Scientist: The target is a DUF465 domain-containing protein from Xanthomonadales: MGFVEMTNEEWDAVRKHHDALIHMGELELQAEQIRETCHDAKQQQLLKPIEMQMHELDSVIASLPA

The starting design is an 85-residue minibinder: SFIKILANRIQKLVKTKNPRLRKKISKYLDIVAKAGNPEQGVELLAEFAKKYADAKKVIEHIEKEAKDDPEAKRLIALIKAKIKS

Here is the predicted structure of the unmutated complex.
């Protein structure tokens, strides 16, 4: 018999946490590229939506069961 | 345990240098290491290493740390199969 400590709900929460971090990593790479290639006032216009989306992913992670 | 060793190697080989993201990754890796089911943990960690780290270097390091442990060798075979898929 396998483990009984991880229910389907717990496994689903771990998978959602995993996916959110994968998306955060992709967004961070985009932000890093913008910081390296854009050096004027337009930089903040480009970074703002990425940072908002990362913040939303943080909220998703915070809402997951512990 | 092997899952904890794997998680530690992934954390050290994570591509991002953003310290806030690295902290979030560390917390996630800690959760997976404690999940209690080594085969499910290995699956998630292999997928994570494939995206966030140098998977070949992760494998090299965990093979070295596993030495001749048969359980670790079995789990490493699962990791290699998952990375190839």
């Amino acid at each position: 018999m396998g483990f009984v400590e991880m229910t389907n709900e717990e496994w689903d929460a771990v998978r959602k946490h995993h996916d959110a971090l994968i998306h955060m990593g992709e967004l961070e790479l985009q932000a890093e590229q913008i910081r390296e290639t854009c050096h004027d006032a337009k930089q903040q216009q480009l970074l703002k939506p990425i940072e908002m989306q990362m913040h939303e992913l943080d909220s998703v992670i915070a809402s997951l069961p512990a | 345990s092997f899952i904890k060793i794997l998680a530690n190697r992934i954390q050290k080989l994570v591509k991002t240098k953003n310290p806030r993201l690295r902290k979030k990754i560390s917390k996630y890796l800690d959760i997976v290491a404690k999940a209690g089911n080594p085969e499910q943990g290995v699956e998630l960690l292999a997928e994570f290493a494939k995206k966030y780290a140098d998977a070949k270097k992760v494998i090299e390091h965990i093979e070295k740390e596993a030495k001749d442990d048969p359980e670790a060798k079995r789990l490493i075979a699962l990791i290699k199969a998952k990375i190839k898929s």

How does it sit?

Colleague: Its second and third helices lie against a mostly helical surface. Binder Tyr28, Leu44, Phe48 and Tyr52 cover a strip including target Trp11, His18, Leu21 and Ile22. Binder Glu47 forms a salt bridge with target Arg15, and binder Lys24 another with target Asp58. All structures and outcomes here are computational predictions, untested by experiment.

Scientist: What does the binder mutation Lys34Arg do? That second-helix lysine has no lasting target contact.

Colleague: Predicted binding is reduced. Arginine finds no partner either, and although binder Lys24 gains contact with target Ile61, the contacts don't explain the decline.

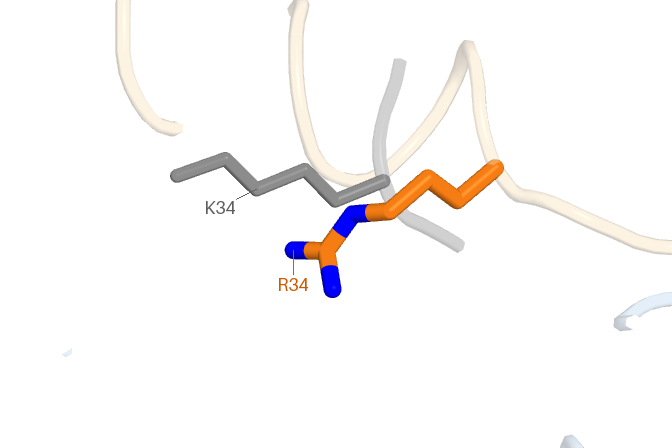
Lys34Arg is shown with the old side chain gray and the new orange; target residues, blue in other close-ups, are too distant to appear. Here and below, any dashes link polar atoms that lie close in one sampled model; the text follows the consensus of the predictions, so the two can differ.

Scientist: And Tyr28His? The tyrosine rests against target His17, His18 and Leu21, hydrogen bonding to His18.

Colleague: Computed binding goes down. Histidine keeps those neighbours and adds target Val14, but loses the hydrogen bond, which may be the cost.

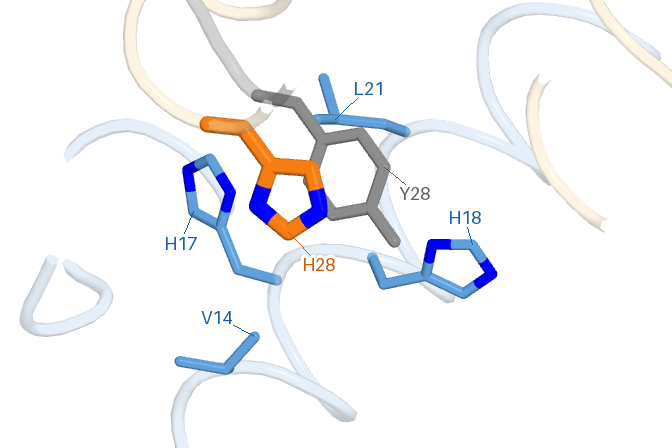
Tyr28His is shown with target Val14, His17, His18 and Leu21.

Scientist: What about Lys24Arg, at the bridge to target Asp58, with Gln40Arg, where glutamine touches target Trp11?

Colleague: Predicted binding is essentially unchanged, so the parent stays. Both arginines preserve those interactions, and Arg24 also reaches target Ile61. Binder Tyr52 loses contact with target Leu21, so gains and losses may cancel.

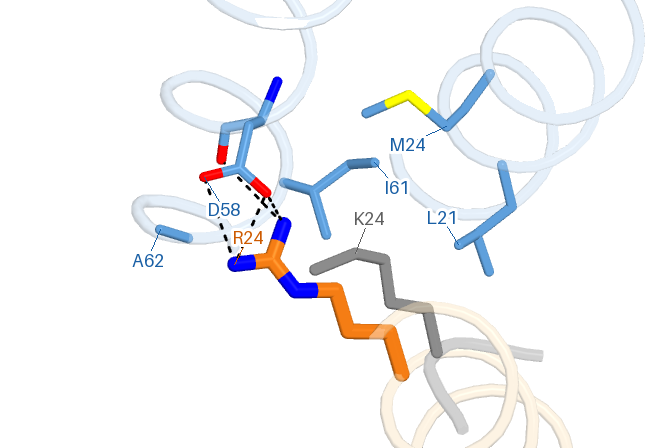
Lys24Arg is shown with nearby target residues, including Asp58 and Ile61.

Scientist: Glu47Trp replaces the partner of target Arg15. What happens?

Colleague: Predicted binding is much weaker, with no reliable placement of the binder. Trading a charge pair for a bulky ring is the likely cause.

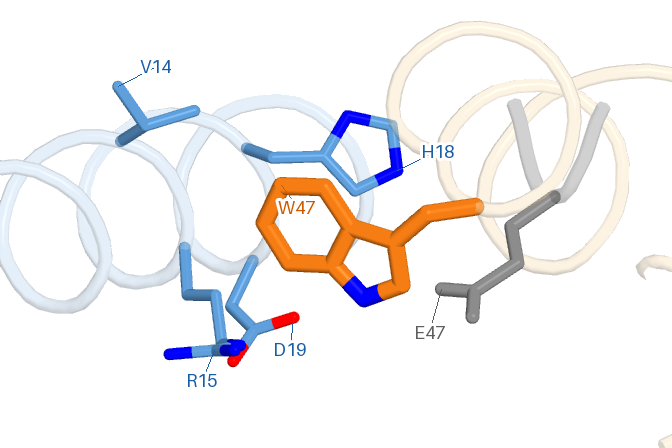
Glu47Trp is shown with target Val14, Arg15, His18 and Asp19.

Scientist: And Ala72Gly, in the fifth helix, off the interface?

Colleague: This is expected to be a weaker binder. Glycine makes no steady contact either, while binder Phe48 loses target His18. Its flexibility may loosen the helix and disturb the interface indirectly.

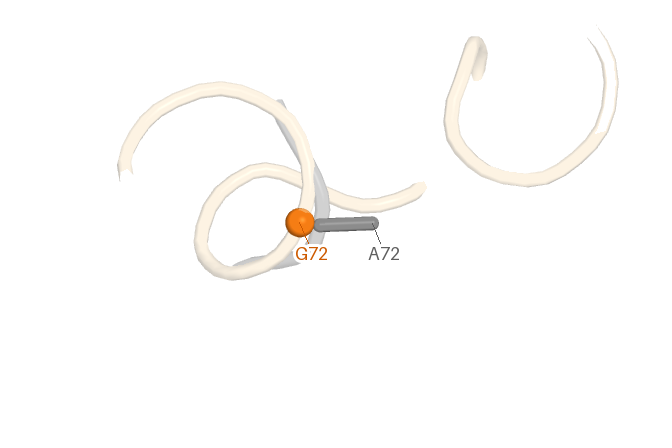
Ala72Gly is shown with the old binder overlaid on the new pose and no target residue nearby.

Scientist: How about Gln40Asn with Glu47Arg, at the contacts with target Trp11 and Arg15?

Colleague: Computed binding goes down, and the binder sits differently. Its Asn40 meets target Leu29, while its Arg47 pairs with target Glu28 and Glu32, close to the like charge of target Arg35. Repulsion from target Arg15 plausibly drives the move.

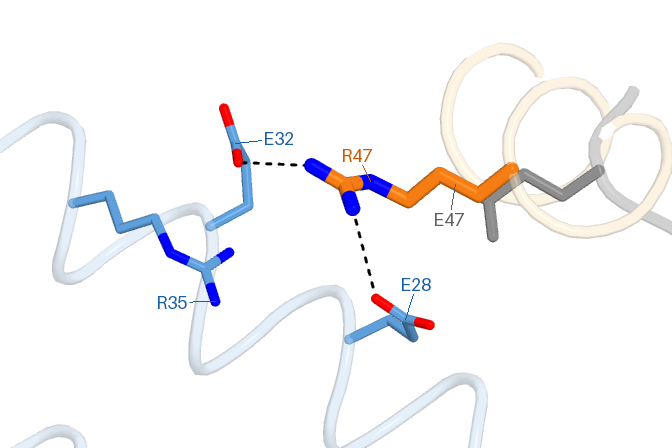
Glu47Arg is shown with target Glu28, Glu32 and Arg35, the old binder overlaid on the new pose.

Scientist: What of Phe48Tyr with Tyr52Met? Both original rings touch target Leu21 and Ile22, and the tyrosine hydrogen bonds to the target backbone.

Colleague: Predicted binding is greatly reduced, and the pose becomes uncertain. Burying a new hydroxyl at binder position 48 could be costly, but the two effects can't be separated.

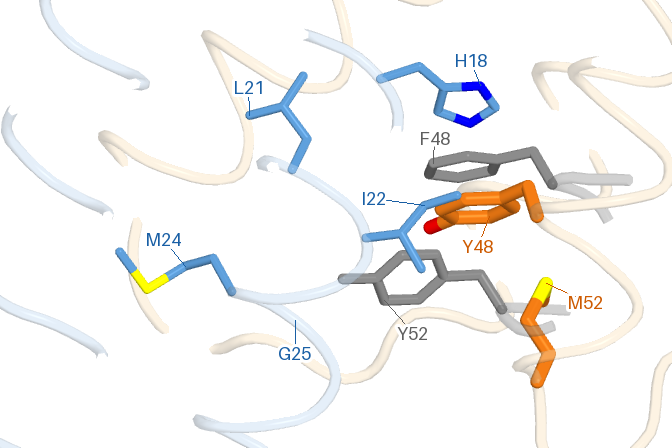
Phe48Tyr and Tyr52Met are shown with target His18, Leu21, Ile22, Met24 and Gly25.

Scientist: And Leu21Lys with Lys51Arg? Binder Leu21 touches target Met24, and binder Lys51 touches target Ile22.

Colleague: A much weaker binder is expected, without a dependable pose. Placing a charge against the greasy methionine is a plausible cause, though either mutation could contribute.

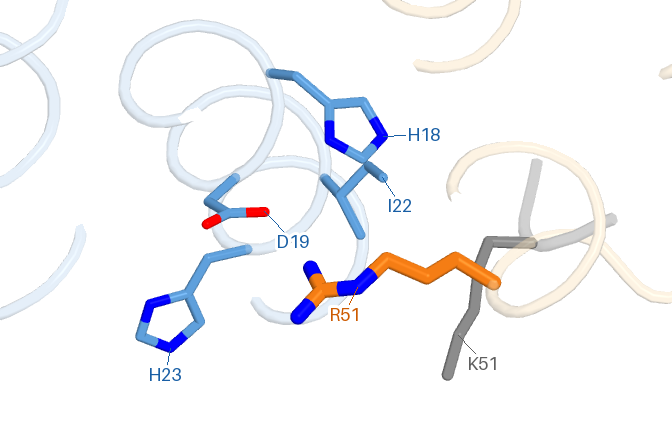
Lys51Arg is shown with target His18, Asp19, Ile22 and His23.

Scientist: Another variant combines Leu21Val, at that methionine contact, with Asn18Lys, where the loop asparagine hydrogen bonds to target Glu28. How does it fare?

Colleague: Computed binding drops sharply, and no clear arrangement emerges. Lysine might seem to suit a glutamate, but it may fit poorly, or valine may be too short.

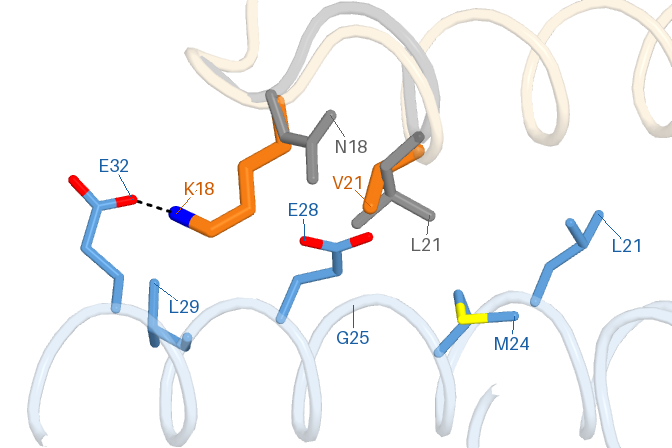
Asn18Lys and Leu21Val are shown with nearby target residues, including Met24 and Glu28.

Scientist: What about Leu21Ile alone, beside target Met24?

Colleague: Predicted binding is weaker. Isoleucine touches target Met24 and Glu28, but binder Asn18 loses its hydrogen bond to that glutamate. The different branching may disturb the neighbouring loop.

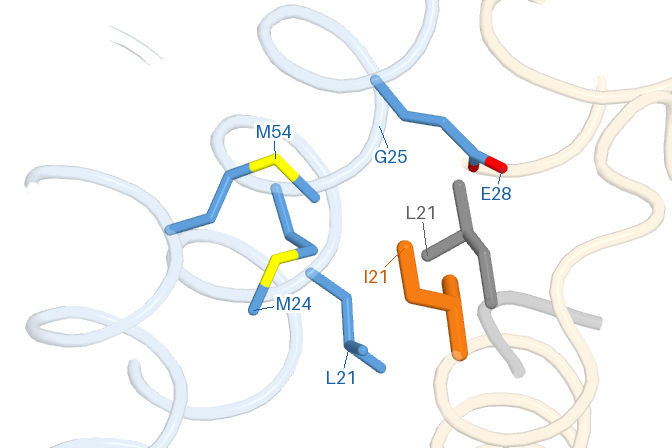
Leu21Ile is shown with target Leu21, Met24, Gly25, Glu28 and Met54.

Scientist: And Glu47Gln, at the bridge to target Arg15?

Colleague: Computed binding goes down steeply, leaving the placement uncertain. Glutamine has nearly glutamate's shape, so the negative charge is probably what matters.

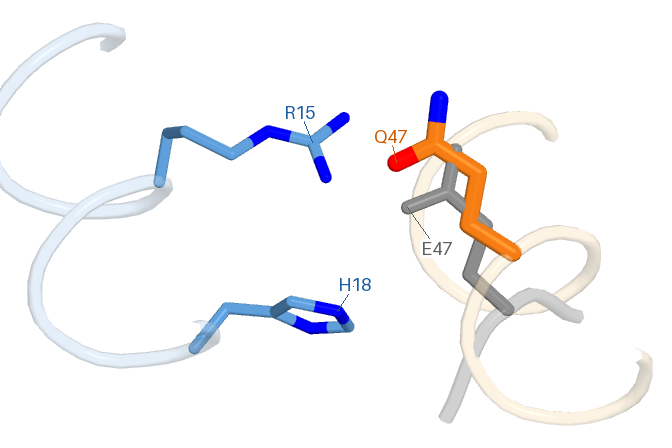
Glu47Gln is overlaid on the earlier pose, with target Arg15 and His18.

Scientist: What about Thr16Ile with Tyr52Leu? The loop threonine grazes target Glu28. The tyrosine covers target Leu21, Ile22 and Gly25, making hydrogen bonds to the backbone.

Colleague: Predicted binding is improved, and this variant becomes the parent. Binder Ile16 lies against target Gly25, Glu28 and Leu29, and binder Leu52 against target Ile22, Gly25 and Glu26. Glycine leaves room for close nonpolar packing, which may outweigh the hydrogen bonds lost at binder positions 18 and 52. Neither mutation can be credited alone.

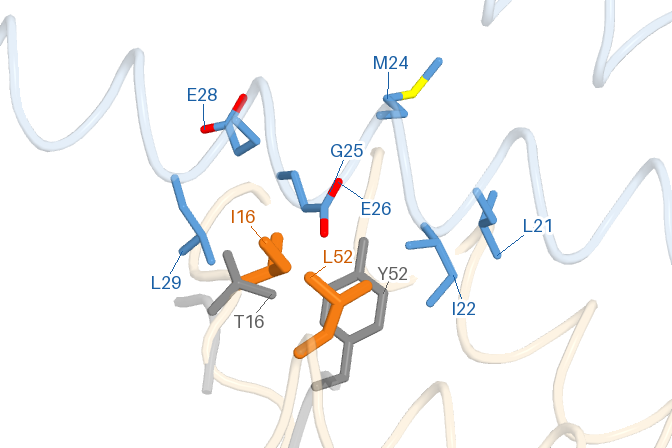
Thr16Ile and Tyr52Leu are shown with target residues including Ile22, Gly25, Glu28 and Leu29.

Scientist: From that parent, what does Ile16Leu do at target Gly25, Glu28 and Leu29?

Colleague: It reduces predicted binding. Leucine touches the same residues, so the contacts offer no explanation; isoleucine's shape may simply fit better.

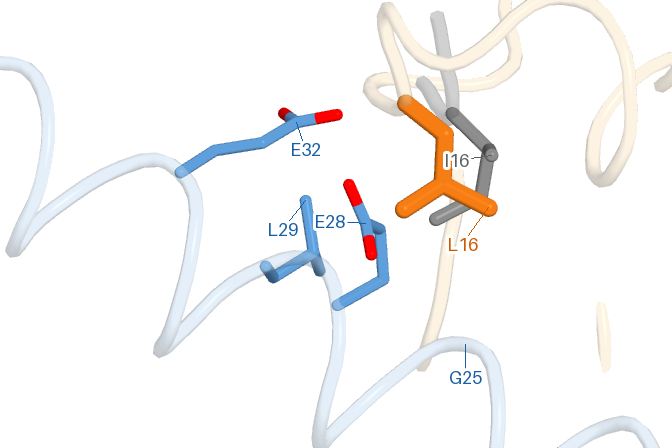
Ile16Leu is shown with target Gly25, Glu28, Leu29 and Glu32.

Scientist: And Leu44Phe with Glu47Leu? The leucine now touches target Trp11, Arg15 and His18, while the glutamate bridges to that arginine and hydrogen bonds to that histidine.

Colleague: Predicted binding is far weaker. Binder Phe44 meets target Trp11 and Val14, binder Leu47 only brushes target Ile22, and the bridges to target Arg15 and Asp58 disappear. Losing those charge pairs probably contributes.

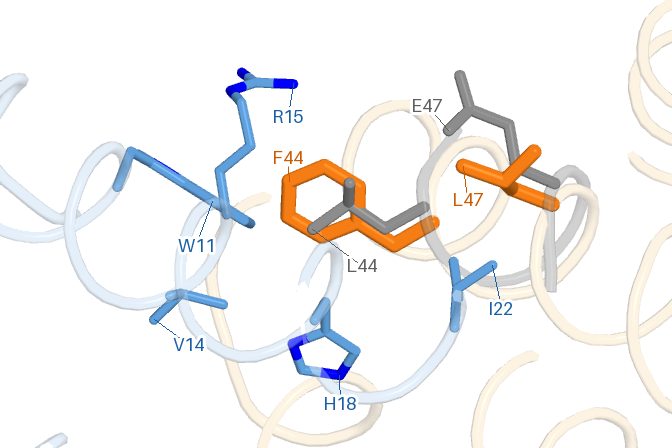
Leu44Phe and Glu47Leu are shown with target Trp11, Val14, Arg15, His18 and Ile22.

Scientist: How about Lys34Trp with Asn37Met? Both original residues skim the target around Phe3.

Colleague: Computed binding holds about level, and neither is kept. The tryptophan reaches target Met1, while the methionine grazes target Glu5 and Trp11. These peripheral contacts seem to add little.

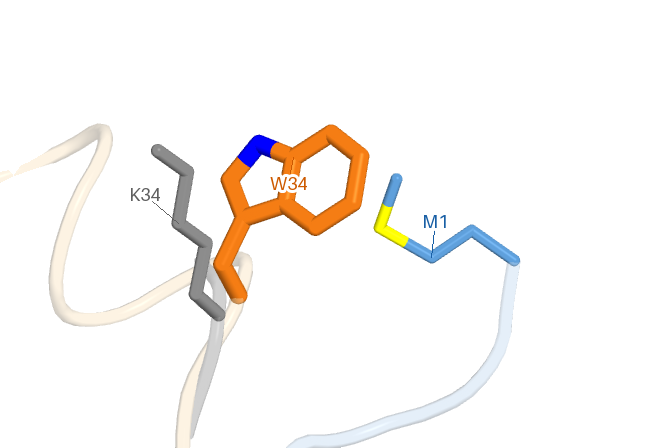
Lys34Trp is shown with target Met1.

Scientist: And Lys24Tyr with Lys51Pro, where the lysines meet target Asp58 and Ile22, respectively?

Colleague: This is expected to be a far weaker binder, with no trustworthy pose. Tyrosine cannot form the salt bridge and proline tends to break helices, so either could be responsible.

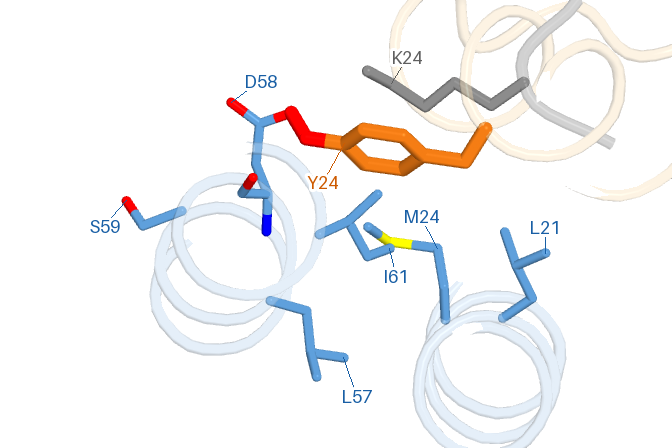
Lys24Tyr is shown with target residues including Met24, Asp58 and Ile61.

Scientist: What does Lys34Arg do in this parent, where the lysine lightly touches target Phe3 and Val4?

Colleague: Predicted binding is about the same, so the parent stays. Arginine only skims target Gly2 and Phe3, probably too lightly to help.

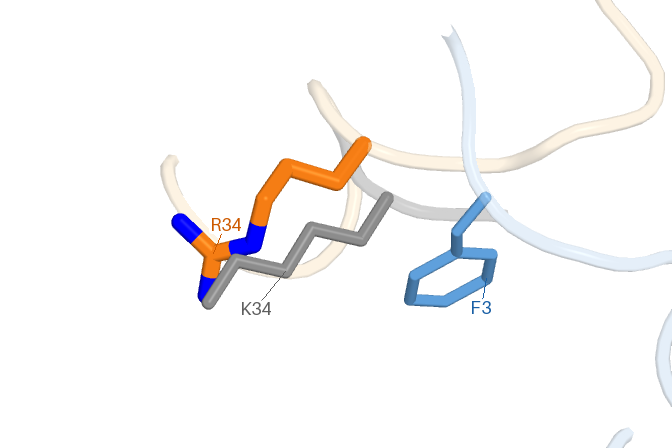
Lys34Arg is shown with target Phe3.

Scientist: And Gln40Arg alone? Here the glutamine lies against target Trp11 and hydrogen bonds to it.

Colleague: Computed binding goes up, making this the parent. Arginine keeps the packing, and binder Asn37 joins it against target Trp11, although hydrogen bonds to target Trp11 and Val4 are lost. A flat, positive group against an aromatic ring may explain the gain. The earlier pairing with Lys24Arg showed no benefit, so context seems to matter.

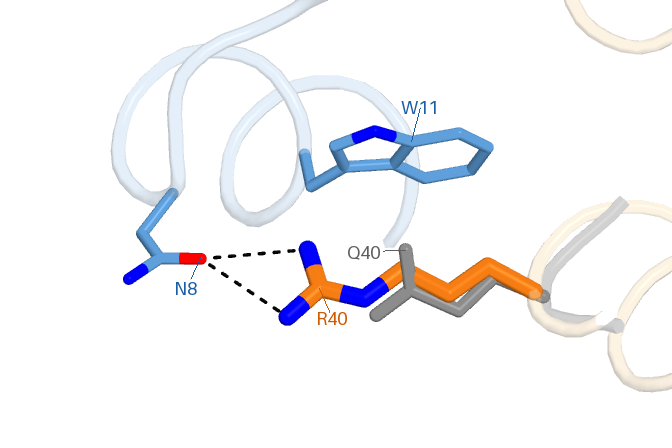
Gln40Arg is shown with target Asn8 and Trp11.

Scientist: What about Leu52Lys, where leucine covers target Ile22, Gly25 and Glu26?

Colleague: Predicted binding is greatly reduced, and the pose is unresolved. Despite the nearby glutamate, this spot probably needs hydrophobic cover and tolerates a charge poorly.

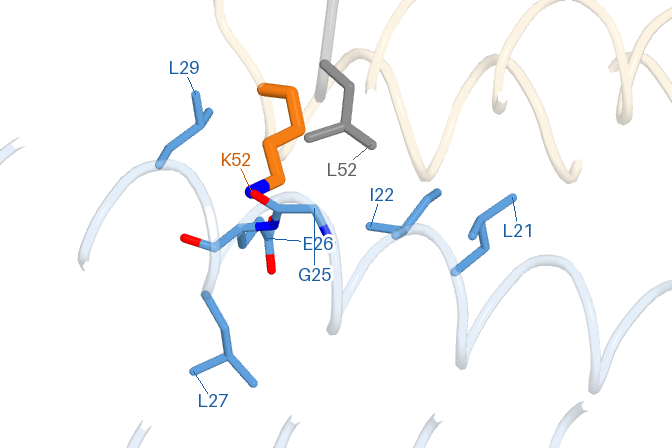
Leu52Lys is overlaid on the earlier pose, with target residues including Ile22, Gly25 and Glu26.

Scientist: Which design is best overall?

Colleague: The one carrying Thr16Ile, Gln40Arg and Tyr52Leu. Its interface is confidently modelled, and its predicted binding is much stronger than the starting design's.

Its sequence is: SFIKILANRIQKLVKIKNPRLRKKISKYLDIVAKAGNPERGVELLAEFAKKLADAKKVIEHIEKEAKDDPEAKRLIALIKAKIKS

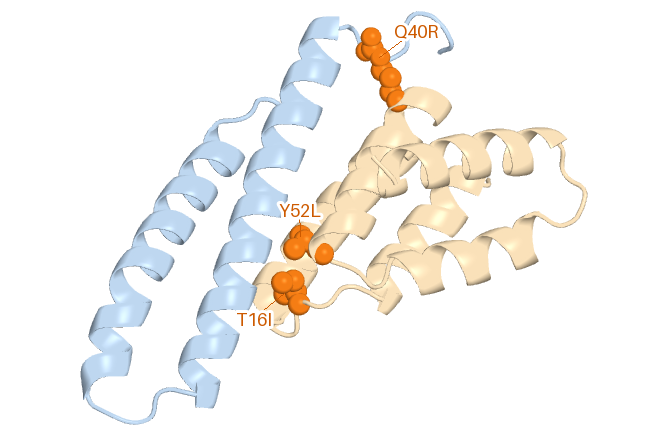
The final complex is shown with the target pale blue, the binder pale orange and the mutated side chains as orange spheres.

Scientist: So what does this target want from a binder?

Colleague: The predictions favor a largely hydrophobic face held by complementary charges. Binder Ile16 and Leu52 provide aliphatic packing around target Gly25, binder Leu21 meets target Met24, and binder Leu44 and Phe48 cover the strip from target Trp11 to Ile22. Binder Tyr28 offers target His18 a ring and a hydrogen bond, while binder Arg40 suits target Trp11.

The clearest preference is for a negative charge at binder position 47, opposite target Arg15. Position 24 appears best kept positive, facing target Asp58. Avoid adding charge at binder positions 21 and 52, or putting glycine or proline into the helices, and expect little from enlarging position 34. Shape matters too: at binder positions 16 and 21, even exchanging leucine and isoleucine weakens predicted binding.